Nanobody substitutions against a nucleotidyltransferase domain-containing protein

The target is the nucleotidyltransferase domain-containing protein from Thermodesulfobacteriota, and the binder is a nanobody (VHH).

Target sequence: MVSFEEVRRRLSPVWEAFPEVKFAYLFGSQASGQAGPLSDIDLAVYLEPYSHRRFLELYAACLRALKRDKMDLVVLNRAENLILLENIIREGKLLLERDRGARFEFEVETLHLALDFREMRRRILGR

Starting nanobody, the first template: QVQLVESGGGLVQAGGSLRLSCAASGRTDGIYINGWFRQAPGKEREIVGAIHTYLPREYYADSVRGRVTISRDYAQNTVYLQMNSLKPEDTAVYYCAARIPSRFGSTPSPEKQDYWGQGTQVTVSS

A model of the two together, with the target as the first chain:
């Protein structure tokens, strides 16, 4: 099991090499404290600007820094799963914050959209 | 239609404190983000800070962070800006603003606001 503080420490050099990461969270089982020794690491990043090549480079850099063979890397400003995004915002742990205004905007807009989506889904699927 | 009315501005000595109020009236349904902005003479309007009505989320500009706090009184439908350790460079017209959440955005900015108050002058003397 890798602690939040160790993840934050290992990723610090990655953030220096990738200034387009405006903020980032650790989420999933590692963030909740329910991770076992073999649990995957779940990271979420806000990339501005976004480049697929830079995303792949970031993914590889994170794997090397974390000494892992695989992980999940969610790009917050490109993901479409509002329920996942809401869970990241509410339950995740903040690893990096370069742009407090952008994080505020993302979080409040995403949480509002997630509420609207759940209300719409409830109406379509019944009570 | 929402109307916002600021009050509490005035003249204060450097190092002093001031609390601004923003009373909202009219139909406030769907307004979940309140902000304070300021405009000094010859400068563009800039954000001071913003809060969400229900989520524990807030933002303060670097120039004021640690010296200001935004709070809300739900019963009176009023948003406050508490300013402490005031400096002459805080002299400006302060505007209350409100908006309906947008689908996308990157930074709190004047262009995103749906409603503005008339402004209240704050003058900080040396």
């Amino acid at each position: 099991m890798v602690s939040f503080e160790e993840v934050r420490r290992r990723l610090s050099p990655v953030w220096e090499a990738f200034p387009e990461v405006k903020f980032a969270y650790l989420f999933g089982s590692q963030a909740s404290g329910q991770a076992g020794p073999l649990s995957d690491i779940d990271l979420a990043v806000y990339l501005e600007p976004y480049s697929h090549r830079r995303f792949l480079e970031l993914y590889a850099a994170c794997l090397r820094a974390l000494k892992r063979d695989k992980m999940d890397l969610v790009v917050l400003n490109r993901a479409e799963n509002l329920i996942l995004l809401e869970n990241i915002i509410r339950e995740g742990k903040l690893l990096l914050e370069r742009d407090r205004g952008a994080r505020f905007e993302f979080e409040v807009e995403t949480l509002h959209l997630a509420l609207d989506f759940r209300e719409m889904r409830r109406r379509i699927l019944g009570r | 239609q929402v109307q916002l009315v600021e009050s509490g501005g005035g003249l204060v000595q450097a190092g002093g404190s001031l609390r601004l109020s923003c009373a909202a009236s009219g139909r406030t349904d769907g307004i979940y983000i309140n902000g304070w902005f300021r405009q000094a003479p010859g400068k563009e309007r800039e954000i001071v800070g913003a809060i969400h009505t229900y989520l524990p989320r807030e933002y303060y500009a670097d120039s004021v962070r640690g010296r200001v706090t935004i709070s809300r009184d739900y019963a009176q439908n009023t948003v406050y800006l508490q300013m402490n350790s005031l400096k002459p460079e805080d002299t400006a017209v302060y505007y209350c603003a409100a908006r309906i959440p947008s689908r996308f955005g990157s930074t709190p900015s004047p262009e995103k606001q749906d409603y503005w108050g008339q402004g209240t002058q704050v003058t900080v003397s040396s």

Every structure, contact and change in binding described here is computed by a model; none has been measured. Residues are numbered sequentially along each chain.

1. Step 1 makes one substitution in the binder's CDR2, H52->Y, and predicted affinity rises by a large margin, so Y52 joins the template. H52 rests against the target's V108. Y52 keeps that contact and adds a hydrogen bond to the target's H112. A likely reason is that tyrosine offers both a broad aromatic face and a polar hydroxyl, which suits a surface where valine and histidine lie together. Nearby, the binder's Y54 now reaches the target's L115.

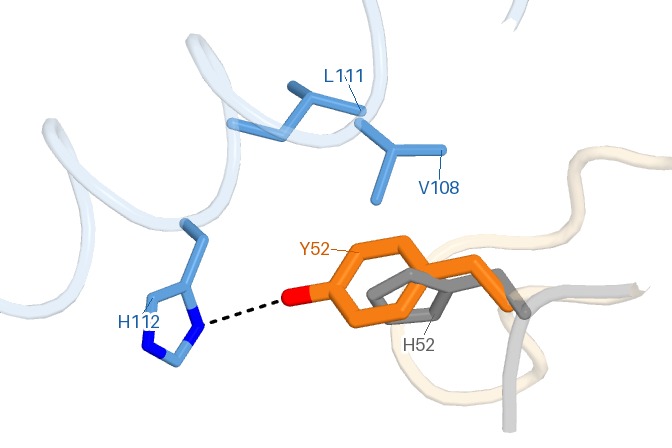
Close-up of H52->Y with the target's V108, L111 and H112; the old side chain is gray, the new one orange and the target's residues blue. In every panel, a dashed line is a polar contact in that particular model; the description keeps to bonds found in a majority of the models.

2. Step 2 makes F104->Y in CDR3, and predicted affinity is essentially unchanged, so the template keeps F104. In the template, the backbone of F104 hydrogen-bonds to the target's E109. Y104 only grazes E105 and E109, and the nearby S102, G105 and K112 of the binder also lose polar contacts with these glutamates. The contacts alone would suggest a loss, and they do not explain why the prediction stays level.

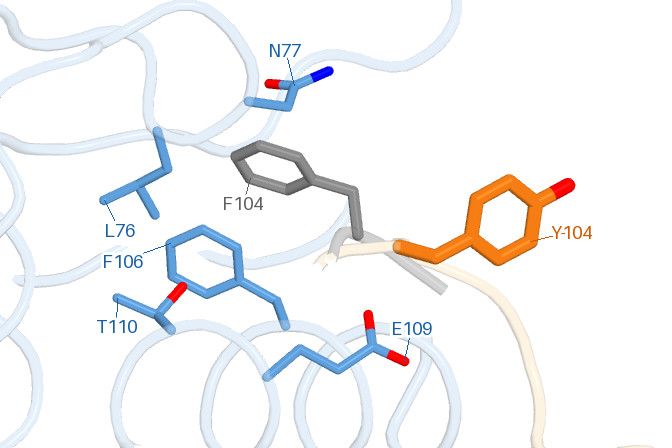
Close-up of F104->Y with the target's L76, N77, F106, E109 and T110.

3. Step 3 combines Y59->K in CDR2 with P101->S and T107->R in CDR3, and the modelled interaction gets much weaker; the template stands. Y59 lies against the target's R100, G101 and F104, P101 against H112, and T107 only at the edge of the site. The model no longer places the variant reliably, so its new contacts cannot be read. Losing the aromatic ring at 59 may contribute, but the three substitutions are not separated.

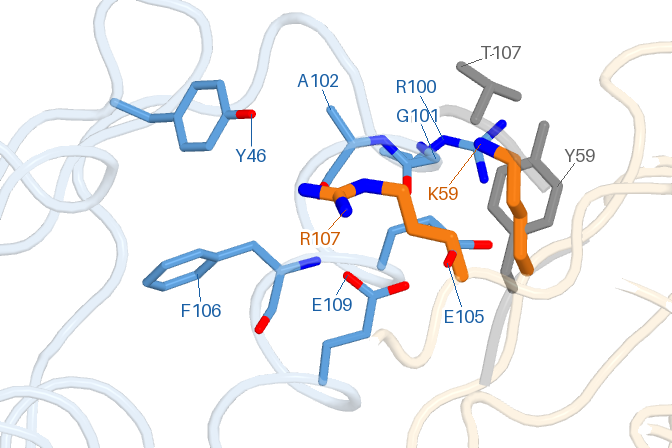
Close-up of T107->R and Y59->K, the variant laid onto the earlier design's pose, with the target's R100, G101, E105 and E109 among the residues drawn.

4. Step 4 combines I33->W in CDR1 with S102->N and F104->R in CDR3, and is expected to reduce affinity greatly, so none is kept. I33 fits against the target's F104 and V108; W33 holds F104 but loses V108. N102 and R104 give up the hydrogen bonds that S102 and F104 make to E109. Tryptophan's bulk may be awkward in the space isoleucine fills, though the combination hides each substitution's share.

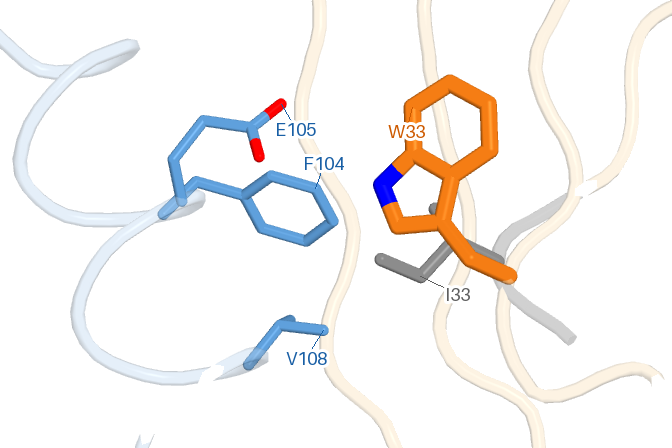
Close-up of I33->W with the target's F104, E105 and V108.

5. Step 5 changes three CDR2 tyrosines, Y52->N, Y54->F and Y59->I, and the variant is expected to be a far weaker binder than the template, which is retained. Before the change, Y52 touches V108 and hydrogen-bonds to H112, Y54 touches L115, and Y59 covers R100, G101 and F104. No dependable placement emerges afterwards. Two of the three substitutions remove an aromatic ring, a plausible but unisolated cause.

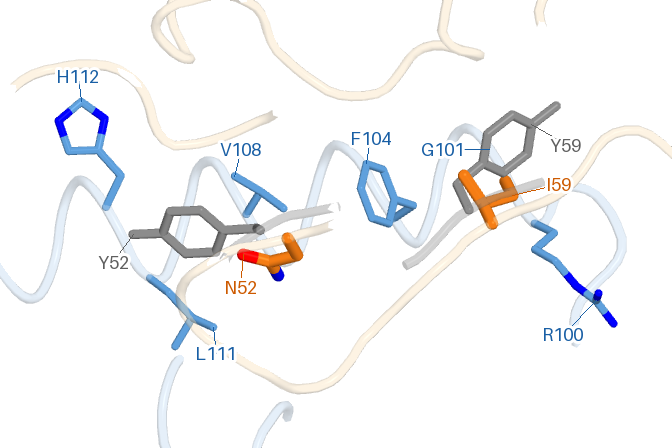
Close-up of Y59->I and Y52->N with the target's R100, G101, F104, V108, L111 and H112.

6. Step 6 combines E58->T in CDR2 with F104->Y and P108->L in CDR3, and predicted affinity rises; all three enter the template. L108 keeps P108's contacts with the target's G101 and E105, adds F104, and gains a backbone hydrogen bond to E105. T58, like E58, only brushes F104, and Y104 loses the backbone bond to E109. The binder's R99 also loses its salt bridges with E105 and E109. Leucine's larger hydrophobic side chain may help offset these losses, but the gain belongs to the set.

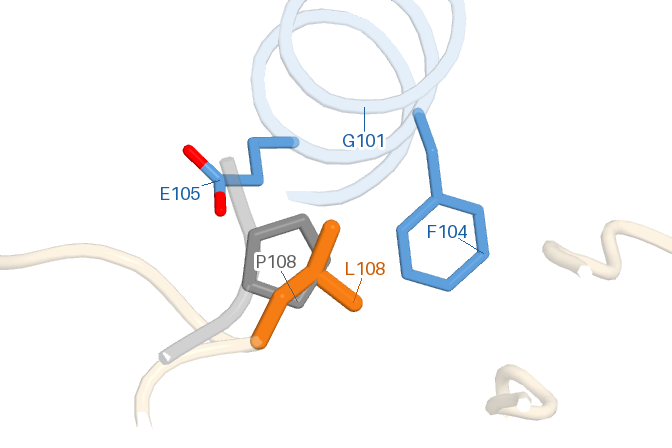
Close-up of P108->L with the target's G101, F104 and E105.

7. Step 7 makes three CDR2 substitutions, I51->R, R57->Y and Y59->N, and the modelled interaction gets far weaker, leaving the template as it was. R57 forms a salt bridge with the target's E107 and lies along F104, Y59 covers R100, G101 and F104, and I51 has only slight contact with F104. The variant has no trustworthy pose. Tyrosine cannot replace arginine's positive charge opposite E107, which may be part of the problem.

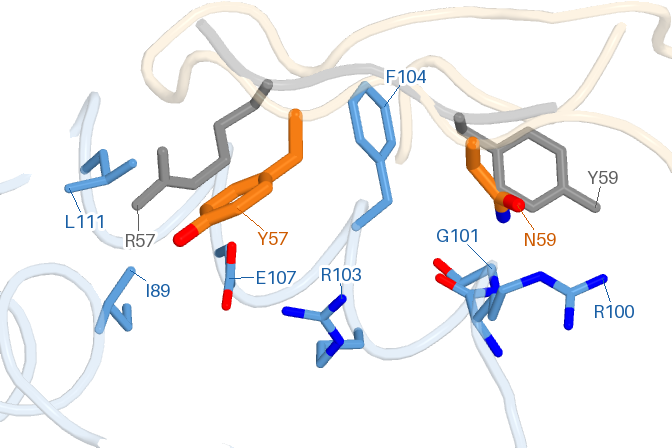
Close-up of R57->Y and Y59->N, the variant laid onto the earlier design's pose, with the target's R100, G101, F104 and E107 among the residues drawn.

8. Step 8 combines Y32->A in CDR1 with S106->N and T107->R in CDR3, and is expected to hurt binding, so the template is unchanged. Y32 touches the target's V108 and H112; A32 keeps only H112. S106 and T107 each hydrogen-bond to E105, T107 through its backbone, while N106 and R107 have only marginal contact there. Alanine's small side chain offers less surface, a likely contributor among three joined changes.

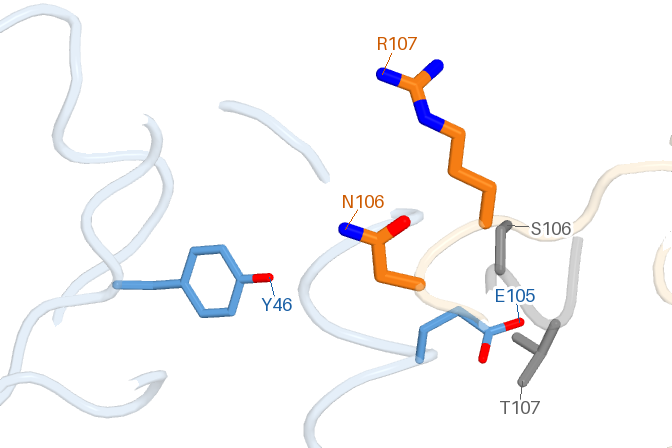
Close-up of T107->R and S106->N, the old binder laid onto the new pose, with the target's Y46 and E105.

9. Step 9 makes Y52->L, R57->N and Y59->R, all in CDR2, and predicted affinity falls steeply; the template carries on. Y52 contacts V108, L111 and H112 and hydrogen-bonds to H112, R57 pairs with E107, and Y59 lies over R100, G101 and F104. The altered loop cannot be placed with confidence. Asparagine lacks the charge to pair with E107, and arginine at 59 puts positive charge where the target already has R100; either could matter.

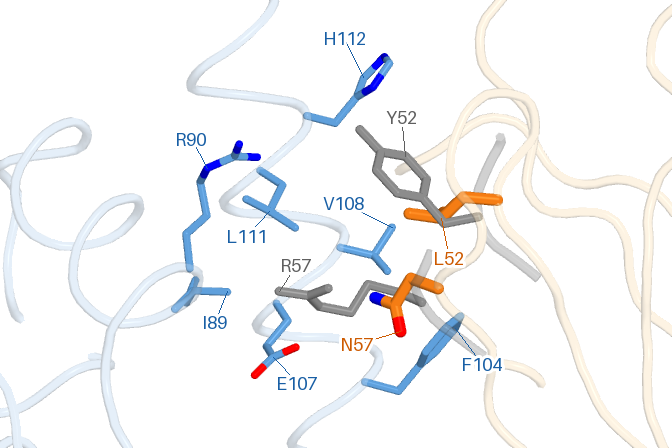
Close-up of Y52->L and R57->N, the variant laid onto the earlier design's pose, with the target's F104, E107, V108, L111 and H112 among the residues drawn.

10. Step 10 combines I33->F in CDR1 with A50->S and R57->K in CDR2, and the result is expected to be a much weaker binder, so the template holds. Yet F33 still touches the target's F104 and V108, S50 still touches F104, and K57 still forms the salt bridge with E107. K57 does trade contact with F104 for contact with V108. That modest shift does not account for so large a predicted loss.

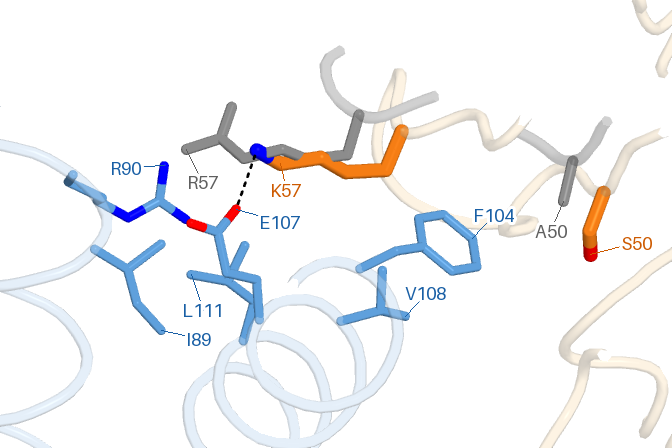
Close-up of R57->K and A50->S with the target's I89, R90, F104, E107, V108 and L111.

11. Step 11 makes R103->S alone in CDR3, and is expected to reduce affinity severely; R103 stays in the template. R103 has no lasting contact with the target, and the variant's pose is unreliable. The substitution is isolated, so the predicted loss is its own, but the contacts give no reason for it.

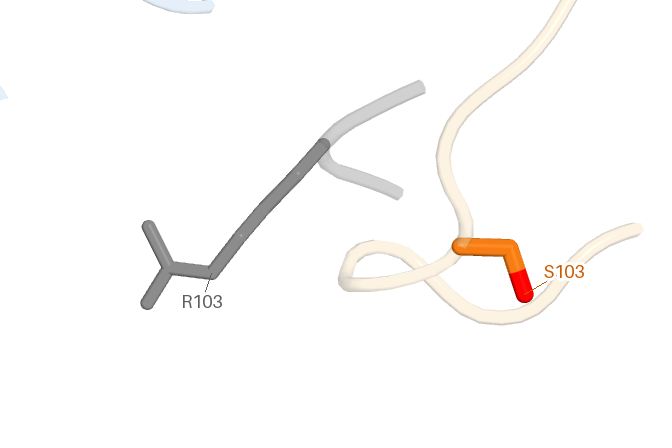
Close-up of R103->S, the variant laid onto the earlier design's pose, with no target residue close enough to be drawn.

12. Step 12 makes Y54->I alone in CDR2, and the modelled interaction becomes far weaker, so Y54 remains. Y54 leans on the target's H112 and L115; I54 has no dependable placement. Isoleucine is itself hydrophobic, so greasy character alone evidently does not satisfy the model here, and the contacts do not settle why.

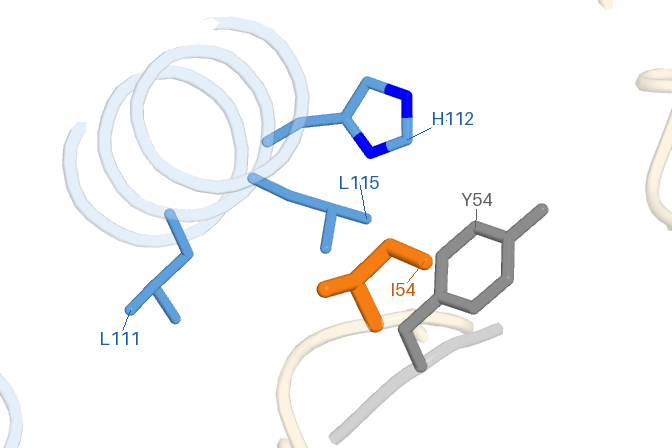
Close-up of Y54->I, the variant laid onto the earlier design's pose, with the target's L111, H112 and L115.

13. Step 13 combines Y32->I and I33->H in CDR1 with L55->I in CDR2, and predicted affinity drops heavily; none is adopted. I32 keeps H112 but loses V108, H33 loses both F104 and V108, and I55 keeps L111 but loses R90. Histidine is more polar than isoleucine and probably suits the F104 and V108 surface less well, though the other two changes may also contribute.

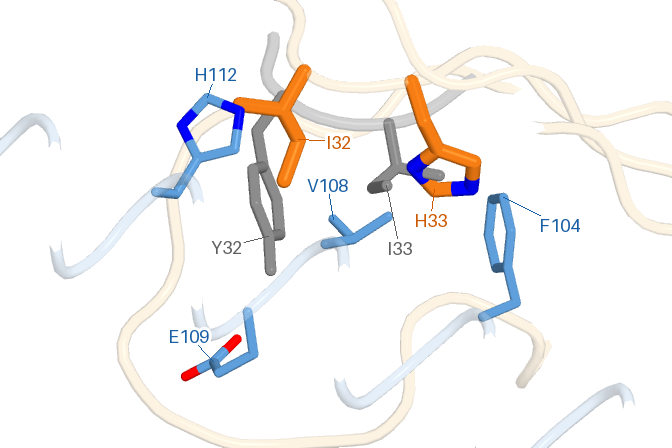
Close-up of Y32->I and I33->H with the target's F104, V108, E109 and H112.

14. Step 14 combines I33->F in CDR1 with Y54->F and Y59->R in CDR2, and is expected to weaken binding greatly, so the template persists. It gives up known contacts with F104 and V108 from I33, H112 and L115 from Y54, and R100, G101 and F104 from Y59, for a pose the model cannot fix. Placing arginine near the target's R100 may add charge repulsion, but no single substitution can be blamed.

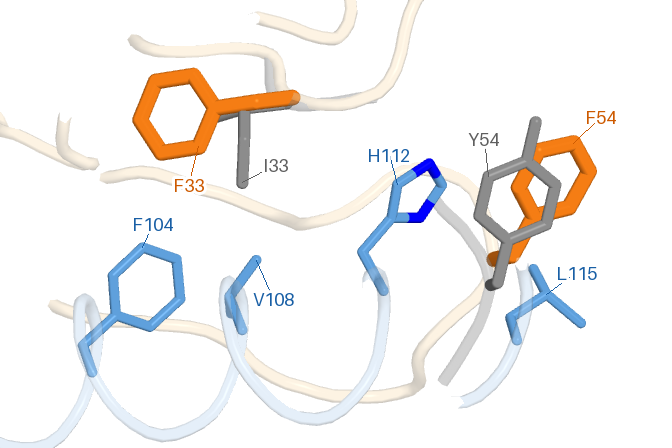
Close-up of Y54->F and I33->F, the variant laid onto the earlier design's pose, with the target's F104, V108, H112 and L115.

15. Step 15 combines Y54->P in CDR2 with S106->G and T107->F in CDR3, and is expected to enhance affinity; all three are carried forward. F107 keeps T107's backbone hydrogen bond to E105 and adds contacts with E105, V108 and E109. G106 bonds to E105 through its backbone, where S106 had also bonded. P54 keeps L115 but gives up H112. Phenylalanine's large hydrophobic ring probably helps by covering V108, although the three effects are not separated.

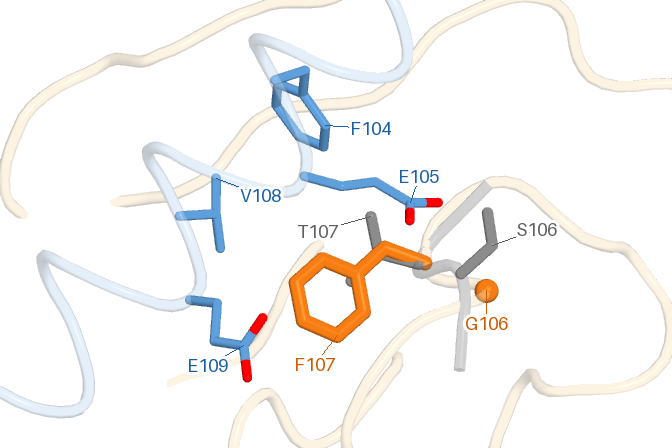
Close-up of T107->F and S106->G with the target's F104, E105, V108 and E109.

16. Step 16 combines Y52->F and T58->S in CDR2 with P101->V in CDR3, and predicted affinity falls, so the template is kept. F52 still touches V108 and H112 and gains L115, but loses L111 and the hydrogen bond to H112. S58 matches T58's slight contact with F104, while V101 exchanges P101's contact with H112 for a backbone hydrogen bond. The missing hydroxyl at 52 is a reasonable suspect, not an isolated one.

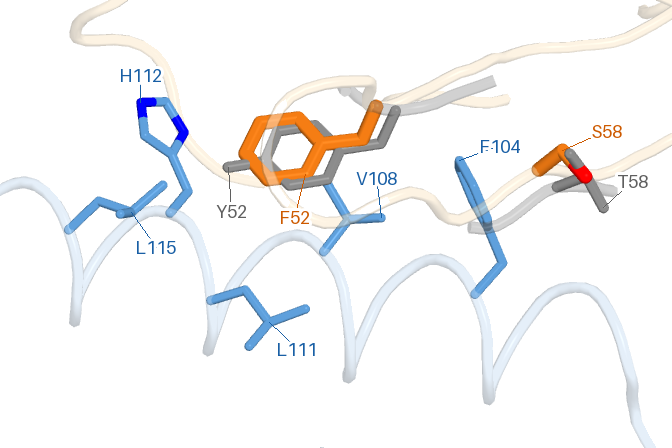
Close-up of Y52->F and T58->S with the target's F104, V108, L111, H112 and L115.

17. Step 17 makes Y52->D alone in CDR2, and the modelled interaction gets weaker, so Y52 stays. D52 keeps contact with V108 and H112, and even the hydrogen bond to H112, but loses L111. Aspartate is small and charged, so it probably serves the hydrophobic part of this surface less well than tyrosine.

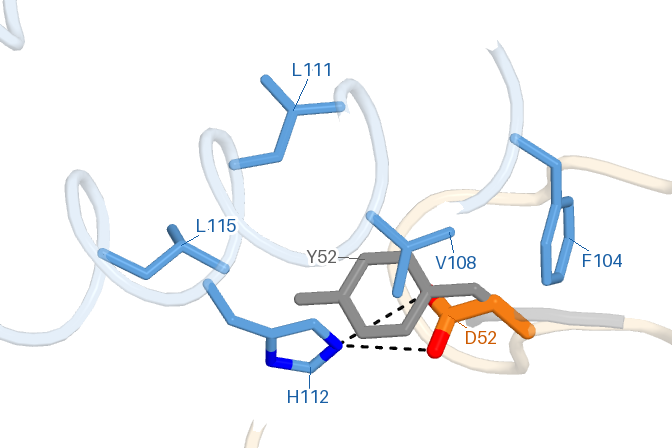
Close-up of Y52->D with the target's F104, V108, L111, H112 and L115.

The best design overall is the template from step 15, carrying H52->Y, Y54->P, E58->T, F104->Y, S106->G, T107->F and P108->L. It is predicted to bind far more strongly than the starting nanobody, with moderate confidence in its interface.

Final sequence: QVQLVESGGGLVQAGGSLRLSCAASGRTDGIYINGWFRQAPGKEREIVGAIYTPLPRTYYADSVRGRVTISRDYAQNTVYLQMNSLKPEDTAVYYCAARIPSRYGGFLSPEKQDYWGQGTQVTVSS

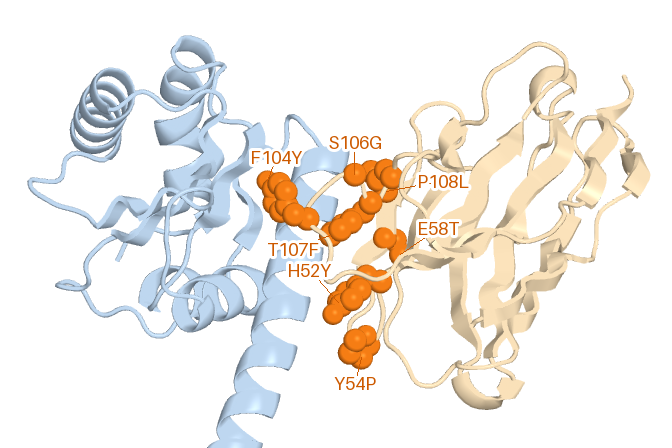
The whole final complex, with the target pale blue, the binder pale orange and the side chains that differ from the start shown as orange spheres.

What this target wants from a binder, as far as the predictions go, is a hydrophobic and aromatic surface with a few well-placed polar partners. Position 52 has the clearest support: tyrosine is favored over histidine and aspartate in single substitutions, and combinations with asparagine, leucine or phenylalanine also fare worse. It meets the target's V108, L111 and H112 with both its ring and a hydrogen bond.

The predictions also favor keeping Y59 over R100, G101 and F104, I33 against F104 and V108, and R57 opposite E107. Every replacement tried at these positions sits in a much weaker combination, so their individual importance is likely but unproven. Even lysine at 57, which keeps the charge, appears only in such a set.

In CDR3, a hydrophobic side chain at 108 and an aromatic one at 107 accompany predicted gains near E105 and V108, while arginine at 107 appears only in weaker sets. Position 104 tolerates phenylalanine or tyrosine. Position 54 calls for care: isoleucine alone is strongly disfavored, yet proline belongs to an improved combination. R103 is best left alone, even though its value cannot be read from its contacts.